# Side-chain swaps in a minibinder for a Fusarium AA1-like domain-containing protein

The target is an AA1-like domain-containing protein from Fusarium.

Target sequence: MKFTLLTQAFLAISSITGVIASPTPDVANDSSLDKRRDCSLTIKYEKVFVEDGMDRYRHWLITEPREDKHLQFWCEATYHAQYMYNRQCYWGSDGKYYVDVSVARGPAGHDYLMSTYNGASEDYERLTQCKAIRQF

Starting binder sequence: GKTFFELSEDFMEQFFKAYLNGELTEDVIDDILDDVLAGVKKKQRKRMRRAFREEALNLVKILENYDGSESDEQLYERLTFKFMVKVVRRLQ

Predicted structure:
């Protein structure tokens, strides 16, 4: 394994910006999602189409307020080695952030997608205290 | 207080800096954990520390086998988000 010295500026640039800090609640407060921060990630179904014998799902994402680290988190959190293929996350020419992914045709593939996206939504809310608006 | 997302960022900044500097050891990981989690309430701190530590050691294994195919920024981002997902799921 190789470890090399790199500049401090890289780490400062890539990791400091972003998430608005909020108080860590005590146990009684930690159980209430009504006390979540005034922030959200919407995950919205756009379409499904056939590609390479699979169903390819396109969703677009928006954070309010804008927080691009949350979009990047979604992309990585929804990565699966099994049953979901060729995941692509990108900014469209329309300024929207898209996530395209392929699954087996029919209800089995759709069920894997739904299970994955519900799990990622729960992870997002626990990590950030922001709301996941599930429109997928 | 800080969210899990923010605590994970704070930990991974120091963890990855230590890795790039060739200074990453279990003792250094323990020092980073003590620093990052100092503000966490005592009743949560022990469980959170264990989860962070276990996933940090898994990242060490990934880094030992790492082939160098990504930029440091790409690797940092990928490992940070992987760490976040793994830790939050341990603490469910």
């Amino acid at each position: 394994m190789k470890f090399t010295l790199l500049t401090q500026a890289f780490l400062a640039i890539s990791s400091i910006t972003g998430v608005i800090a909020s108080p860590t609640p005590d146990v009684a407060n930690d159980s209430s999602l009504d006390k979540r921060r005034d922030c959200s990630l919407t995950i919205k179904y756009e379409k499904v189409f056939v590609e390479d014998g699979m169903d390819r799902y396109r969703h677009w994402l928006i954070t309010e307020p804008r927080e691009d680290k949350h979009l990047q988190f979604w992309c990585e959190a929804t990565y699966h080695a099994q049953y979901m293929y060729n995941r692509q996350c990108y900014w469209g020419s329309d300024g929207k952030y898209y996530v395209d992914v392929s699954v087996a045709r029919g209800p089995a593939g759709h069920d894997y997608l739904m299970s994955t996206y519900n799990g990622a939504s729960e992870d997002y809310e626990r990590l950030t205290q922001c709301k996941a608006i599930r429109q997928f | 207080g800080k969210t899990f997302f923010e605590l994970s960022e704070d930990f991974m900044e120091q963890f990855f800096k230590a890795y790039l500097n060739g200074e990453l050891t279990e003792d250094v990981i323990d020092d980073i954990l003590d620093d990052v989690l100092a503000g966490v309430k005592k009743k949560q701190r022990k469980r959170m520390r264990r989860a962070f530590r276990e996933e940090a050691l898994n990242l060490v294994k990934i880094l030992e086998n790492y082939d160098g195919s990504e930029s440091d920024e790409q690797l940092y981002e990928r490992l940070t988000f992987k760490f976040m997902v793994k830790v939050v799921r341990r603490l469910q």

All structures and outcomes described here are computed predictions, untested by experiment.

## E6R

Glu6, in the binder's first helix, forms a salt bridge with target Arg37, and this swap reverses its charge. Of the two, the starting design and the E6R mutant, the better predicted binder is by far the starting design, which remains the working design. Arg6 finds no stable partner, and binder Thr3, Phe4 and Met84 also lose contacts as the binder shifts. An attraction to Arg37 has probably become a repulsion.

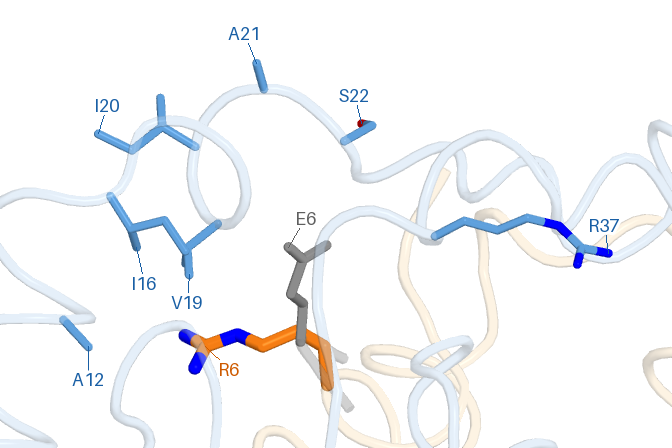
E6R near target Arg37, with the old side chain in gray, the new one in orange and target residues in blue. Dashes in these pictures mark polar contacts in a single prediction; only those that persist from model to model count as bonds in the text.

## K41L

Binder Lys41 lies in a loop and has no lasting contact with the target. The K41L mutant brings neither gain nor loss in predicted binding and is set aside. Leucine is equally unengaged, which suggests that the interface asks little of this position.

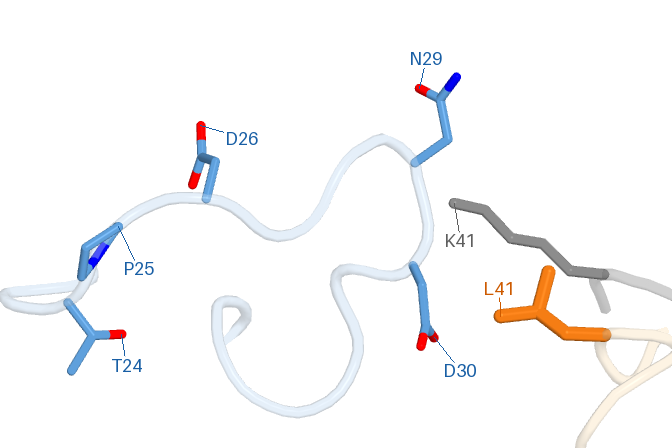
K41L, with target Asp26, Asn29 and Asp30.

## E6L

Here binder Glu6, the partner of target Arg37, becomes an uncharged leucine. Carrying E6L, the binder forms a modelled interaction far weaker than that of the working design, and the swap is rejected. Leu6 holds no target residue, and binder Thr3 again parts from Arg37. Since removing the charge and reversing it both cost heavily, the salt bridge itself appears to matter.

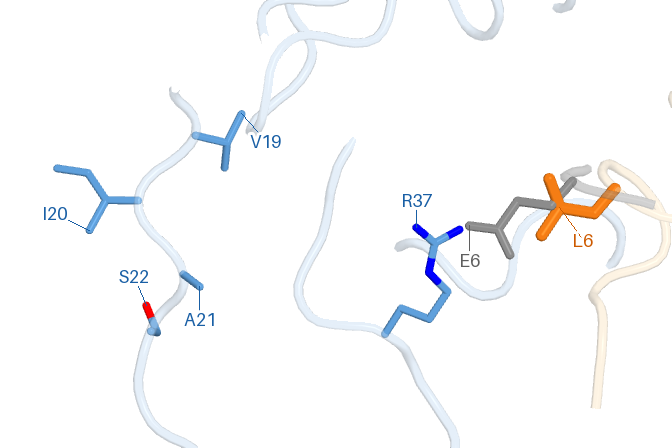
E6L, with target Val19 to Ser22 and Arg37.

## E13H

Glu13, further along the binder's first helix, has no consistent target partner. With E13H, binding holds steady in the model, so glutamate stays. His13 rests against target Phe3, but this added contact brings no evident benefit.

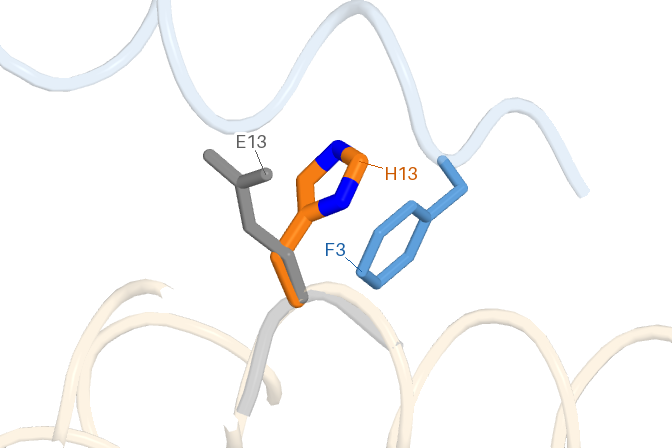
E13H beside target Phe3, with the old binder superimposed on the new pose.

## E9N

Binder Glu9, a helical turn beyond Glu6, makes a salt bridge with target Lys69. Between the working design and the E9N mutant, the prediction strongly favors the working design. Asn9 makes no stable contact, and binder Met84 separates from target Phe73. That separation also occurs harmlessly with K41L, so the likelier cause is that a neutral amide cannot replace the charge pairing.

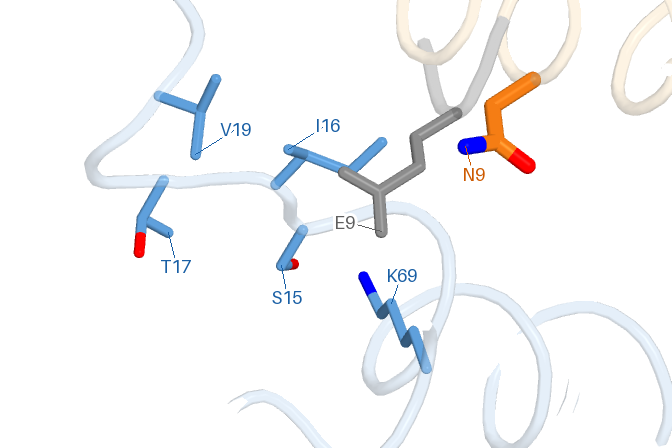
E9N, with target Lys69, Ile16 and Val19.

## R89Y

Arg89, in the binder's fourth helix, lies against target Asp123 and forms a salt bridge with it. The R89Y mutant is dropped, as it is predicted to bind far worse. The model cannot place it reliably, so its contacts are unknown. A bulky, neutral ring is plausibly a poor substitute for a flexible, positive side chain facing an aspartate.

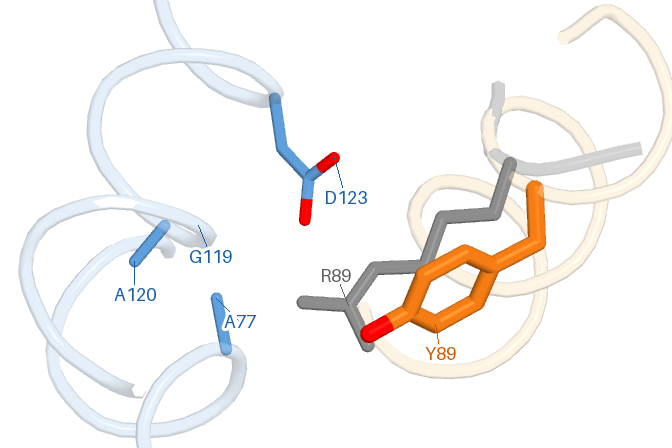
R89Y overlaid on the earlier design's pose, with target Ala77, Gly119 and Asp123.

## G1Q and F16M

Gly1, at the binder's N terminus, only grazes target Arg37, while Phe16 in the first helix leans on target Phe10. Carrying both swaps, the binder forms a predicted interaction that roughly matches that of the working design, and neither is adopted. Gln1 still just brushes Arg37, and Met16 has no lasting partner. The aromatic contact with Phe10 therefore seems dispensable.

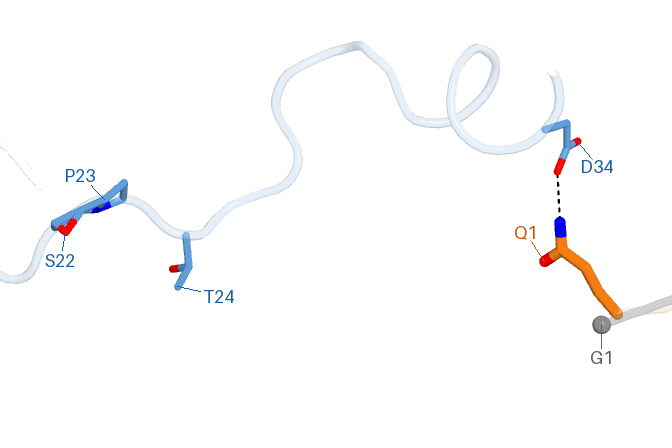
G1Q, with target Ser22, Pro23, Thr24 and Asp34.

## T3E and L20W

Thr3, in the binder's opening loop, nestles against target Arg37, Thr128 and Gln129, whereas Leu20 in the first helix scarcely reaches target Phe3. With T3E and L20W, computed binding drops sharply, and the pair is discarded. No dependable arrangement of the complex emerges. Glutamate may fit poorly where the compact threonine sits, or tryptophan may be too large, but the two effects cannot be separated.

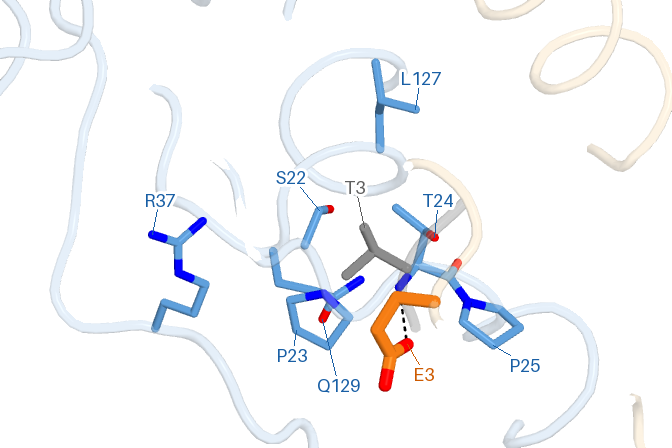
T3E, with target Arg37, Leu127 and Gln129.

## F5Y and R89T

Phe5, in the binder's first helix, sits among target Lys69, His70, Leu127 and Thr128, and its backbone hydrogen-bonds to that of Leu127. Binder Arg89 pairs with target Asp123. Of the working design and this double mutant, the working design is expected to bind much better, and it stands. The mutant's placement is too uncertain to yield contacts. Losing the Arg89 charge could suffice, as R89Y suggests, so any cost of the added hydroxyl at position 5 remains unresolved.

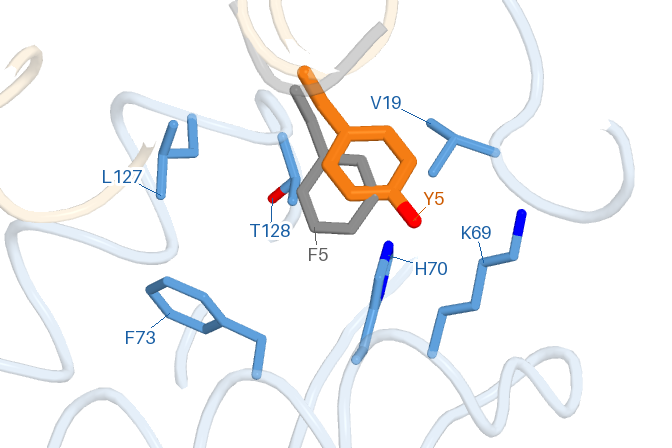
F5Y overlaid on the earlier design's pose, with target Lys69, His70, Phe73 and Leu127.

## K41R and E64S

Neither binder Lys41, in a loop, nor Glu64, in the third helix, engages the target consistently. The double mutant shows no real gain or loss in the model and is not carried forward. Arg41 comes just within reach of target Asp30, apparently too loosely to help, and Ser64 remains free of the target.

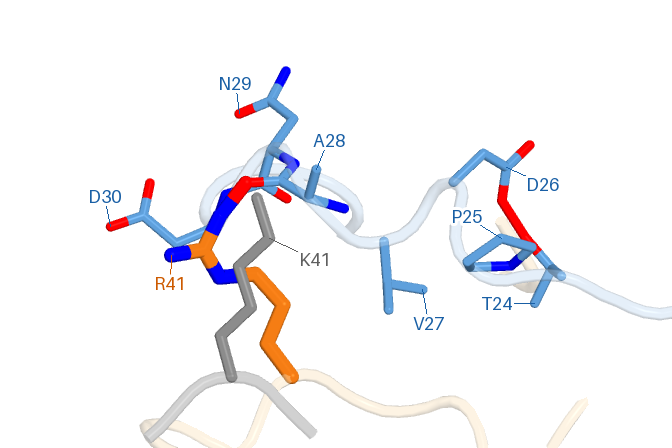
K41R, with the target stretch from Thr24 to Asp30.

## K43R and D72T

Binder Lys43, in the third helix, has no regular target partner, while Asp72, in the fourth, touches target Leu6. With both swaps, the binder's computed interaction is about as strong as that of the working design, which is retained. Neither new residue holds the target, and binder Met84 slips off target Phe73. The contact with Leu6 seems to contribute little.

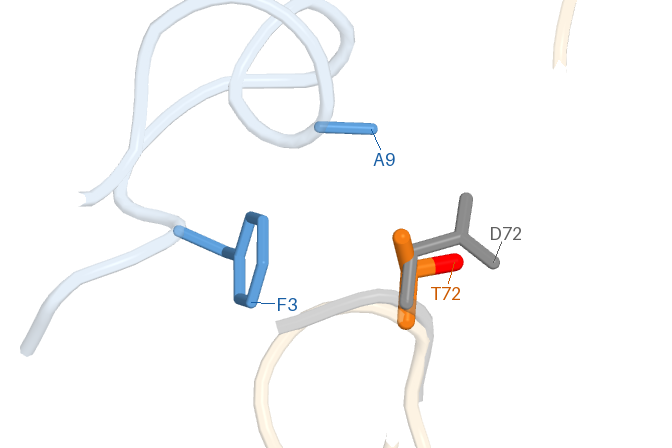
D72T with target Phe3 and Ala9, the old binder superimposed on the new pose.

## K17E and F81Y

Lys17, in the binder's first helix, makes no stable contact, whereas Phe81, in the fourth, lies across the target's helical residues Gln72, Phe73 and Glu76. With K17E and F81Y, predicted binding rises, and this mutant becomes the working design. Tyr81 preserves the ring's packing and adds a hydrogen bond to Gln72, while Glu17 finds no firm partner. The new bond is the likeliest explanation, although neither swap is tested alone.

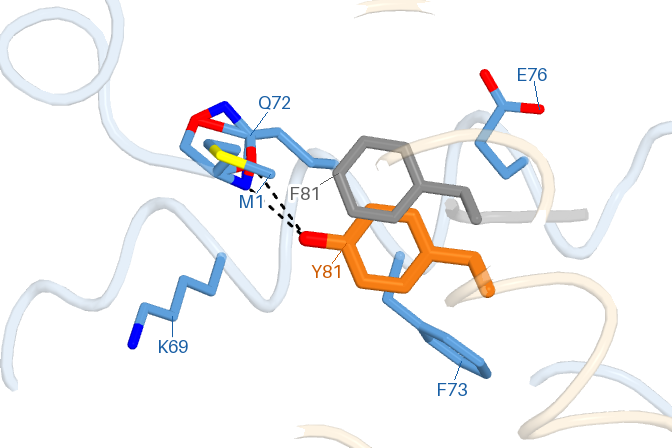
F81Y, with target Gln72, Phe73 and Glu76.

## F4L

Phe4, at the start of the binder's first helix, presses on target Leu127, and their backbones share a hydrogen bond. Of the two, the working design and the F4L mutant, the better predicted binder is the mutant, so F4L joins K17E and F81Y. Leu4 keeps both interactions, and the contacts do not explain the gain. The smaller side chain may simply fit more easily beside Leu127.

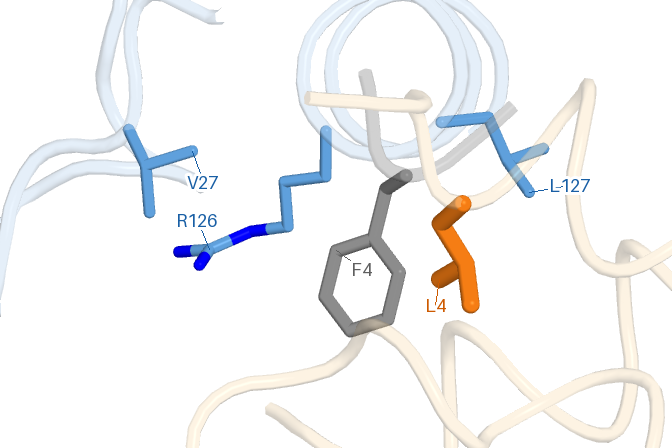
F4L, with target Val27, Arg126 and Leu127.

## F5N and E17T

In the working design, binder Phe5 touches target Phe73 as well as Lys69, His70, Leu127 and Thr128, and binder Glu17 lightly brushes target Phe3. The mutant with F5N and E17T is discarded, its predicted binding being far worse. It takes up no trustworthy position on the target. A small, polar asparagine probably cannot reproduce the ring's broad packing, though a contribution from E17T is not excluded.

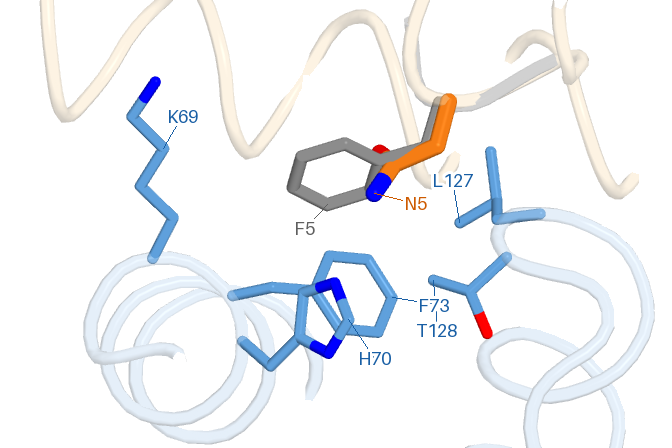
F5N overlaid on the earlier design's pose, with target His70, Phe73 and Leu127.

## F5S and D31M

The same well-surrounded binder Phe5 becomes serine, and Asp31, a second-helix residue without a target partner, becomes methionine. Carrying these swaps, the binder forms a much weaker modelled interaction than the working design does, and neither is kept. Ser5 retains the packing and backbone bond with target Leu127 but loses Lys69, His70, Phe73 and Thr128. Binder Leu4 also loses its backbone bond to Leu127. Met31 remains unengaged, which points to the missing ring as the main cause.

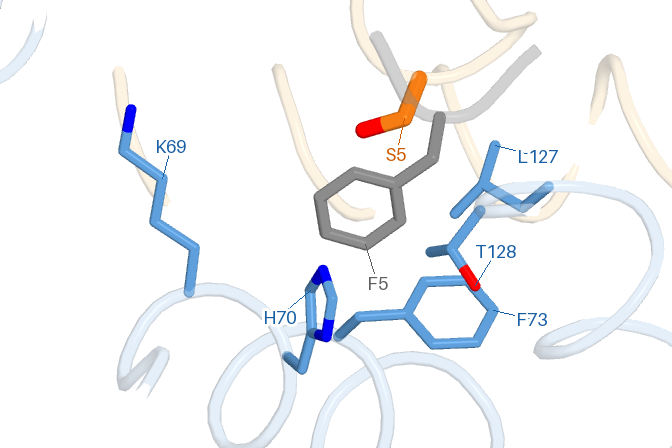
F5S, with target Lys69, His70, Phe73, Leu127 and Thr128.

## R78Y

Arg78, in the binder's fourth helix, makes only glancing contact with target Glu76. With R78Y, modelled binding stays about level, and arginine is retained. Tyr78 settles against target Tyr79 and His80 and hydrogen-bonds to the latter. Why these additions bring no advantage is unclear from the contacts.

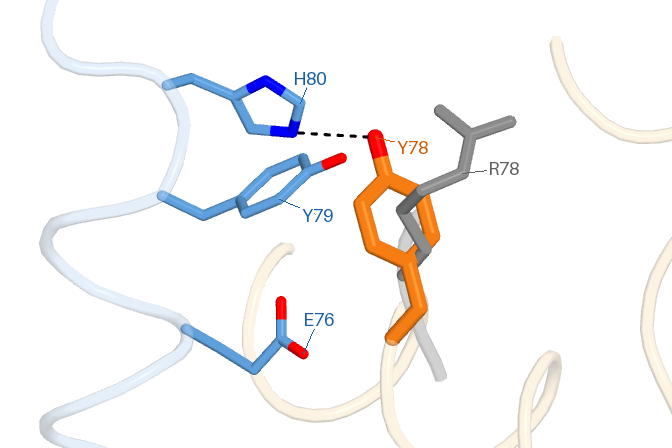
R78Y, with target Glu76, Tyr79 and His80.

## E23Q and E77M

Binder Glu23 sits in a loop with no lasting target contact, and Glu77, in the fourth helix, skims target Gln72. The double mutant is predicted neither to gain nor to lose, leaving the working design unchanged. Gln23 remains unengaged, while Met77 lies more fully against Gln72. Nonpolar packing on this polar residue may be worth little.

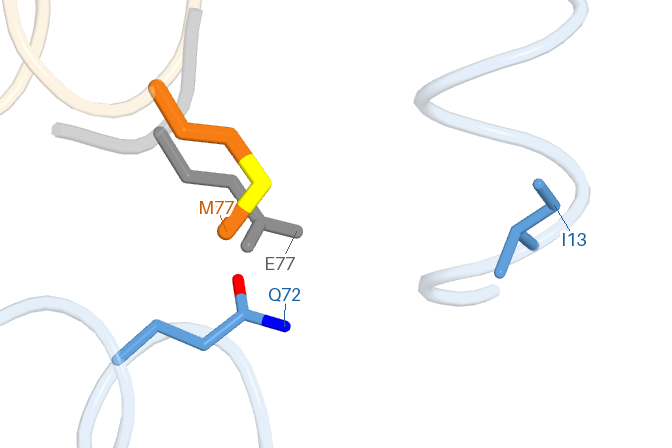
E77M, with target Ile13 and Gln72.

## F4L, K17E and F81Y together

The best design of the series carries F4L, K17E and F81Y. It is predicted to bind far better than the starting design, and its interface is modelled with confidence.

Final binder sequence: GKTLFELSEDFMEQFFEAYLNGELTEDVIDDILDDVLAGVKKKQRKRMRRAFREEALNLVKILENYDGSESDEQLYERLTYKFMVKVVRRLQ

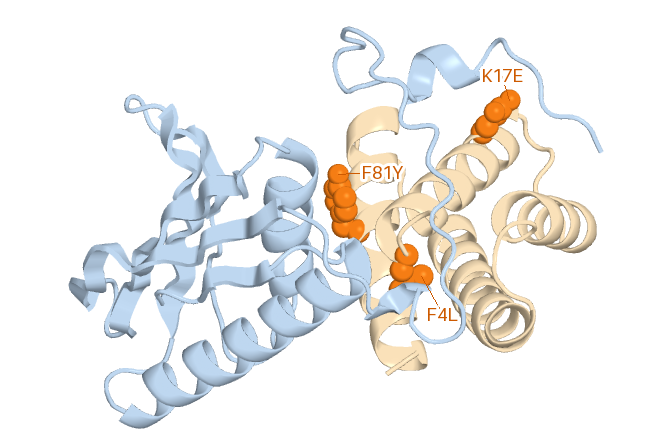
The whole final complex, with the target in pale blue, the binder in pale orange and side chains that differ from the start as orange spheres.

## What the target asks of a binder

The predictions favor a nonpolar center over target Phe73 and Leu127, supplied by the binder's first and fourth helices. In the first helix, leucine is preferred to phenylalanine at position 4, phenylalanine appears best suited to position 5, and both backbones hydrogen-bond to Leu127. In the fourth, Tyr81 seems useful because it combines ring packing with a hydrogen bond to target Gln72. Binder Met84, Val85 and Val88 complete the patch, although no alternatives to them are tested.

Around this center, the predictions favor complementary charges: acidic side chains at binder positions 6 and 9 for target Arg37 and Lys69, and arginine at 89 for target Asp123. They disfavor breaking any of these salt bridges. On the less certain evidence of double mutants, they also disfavor a small polar residue at position 5 and support keeping Thr3 and Leu20. Peripheral contacts added at binder positions 13, 41, 77 and 78, or lost at 16 and 72, leave predicted binding about the same, so the central packing and its flanking salt bridges take priority.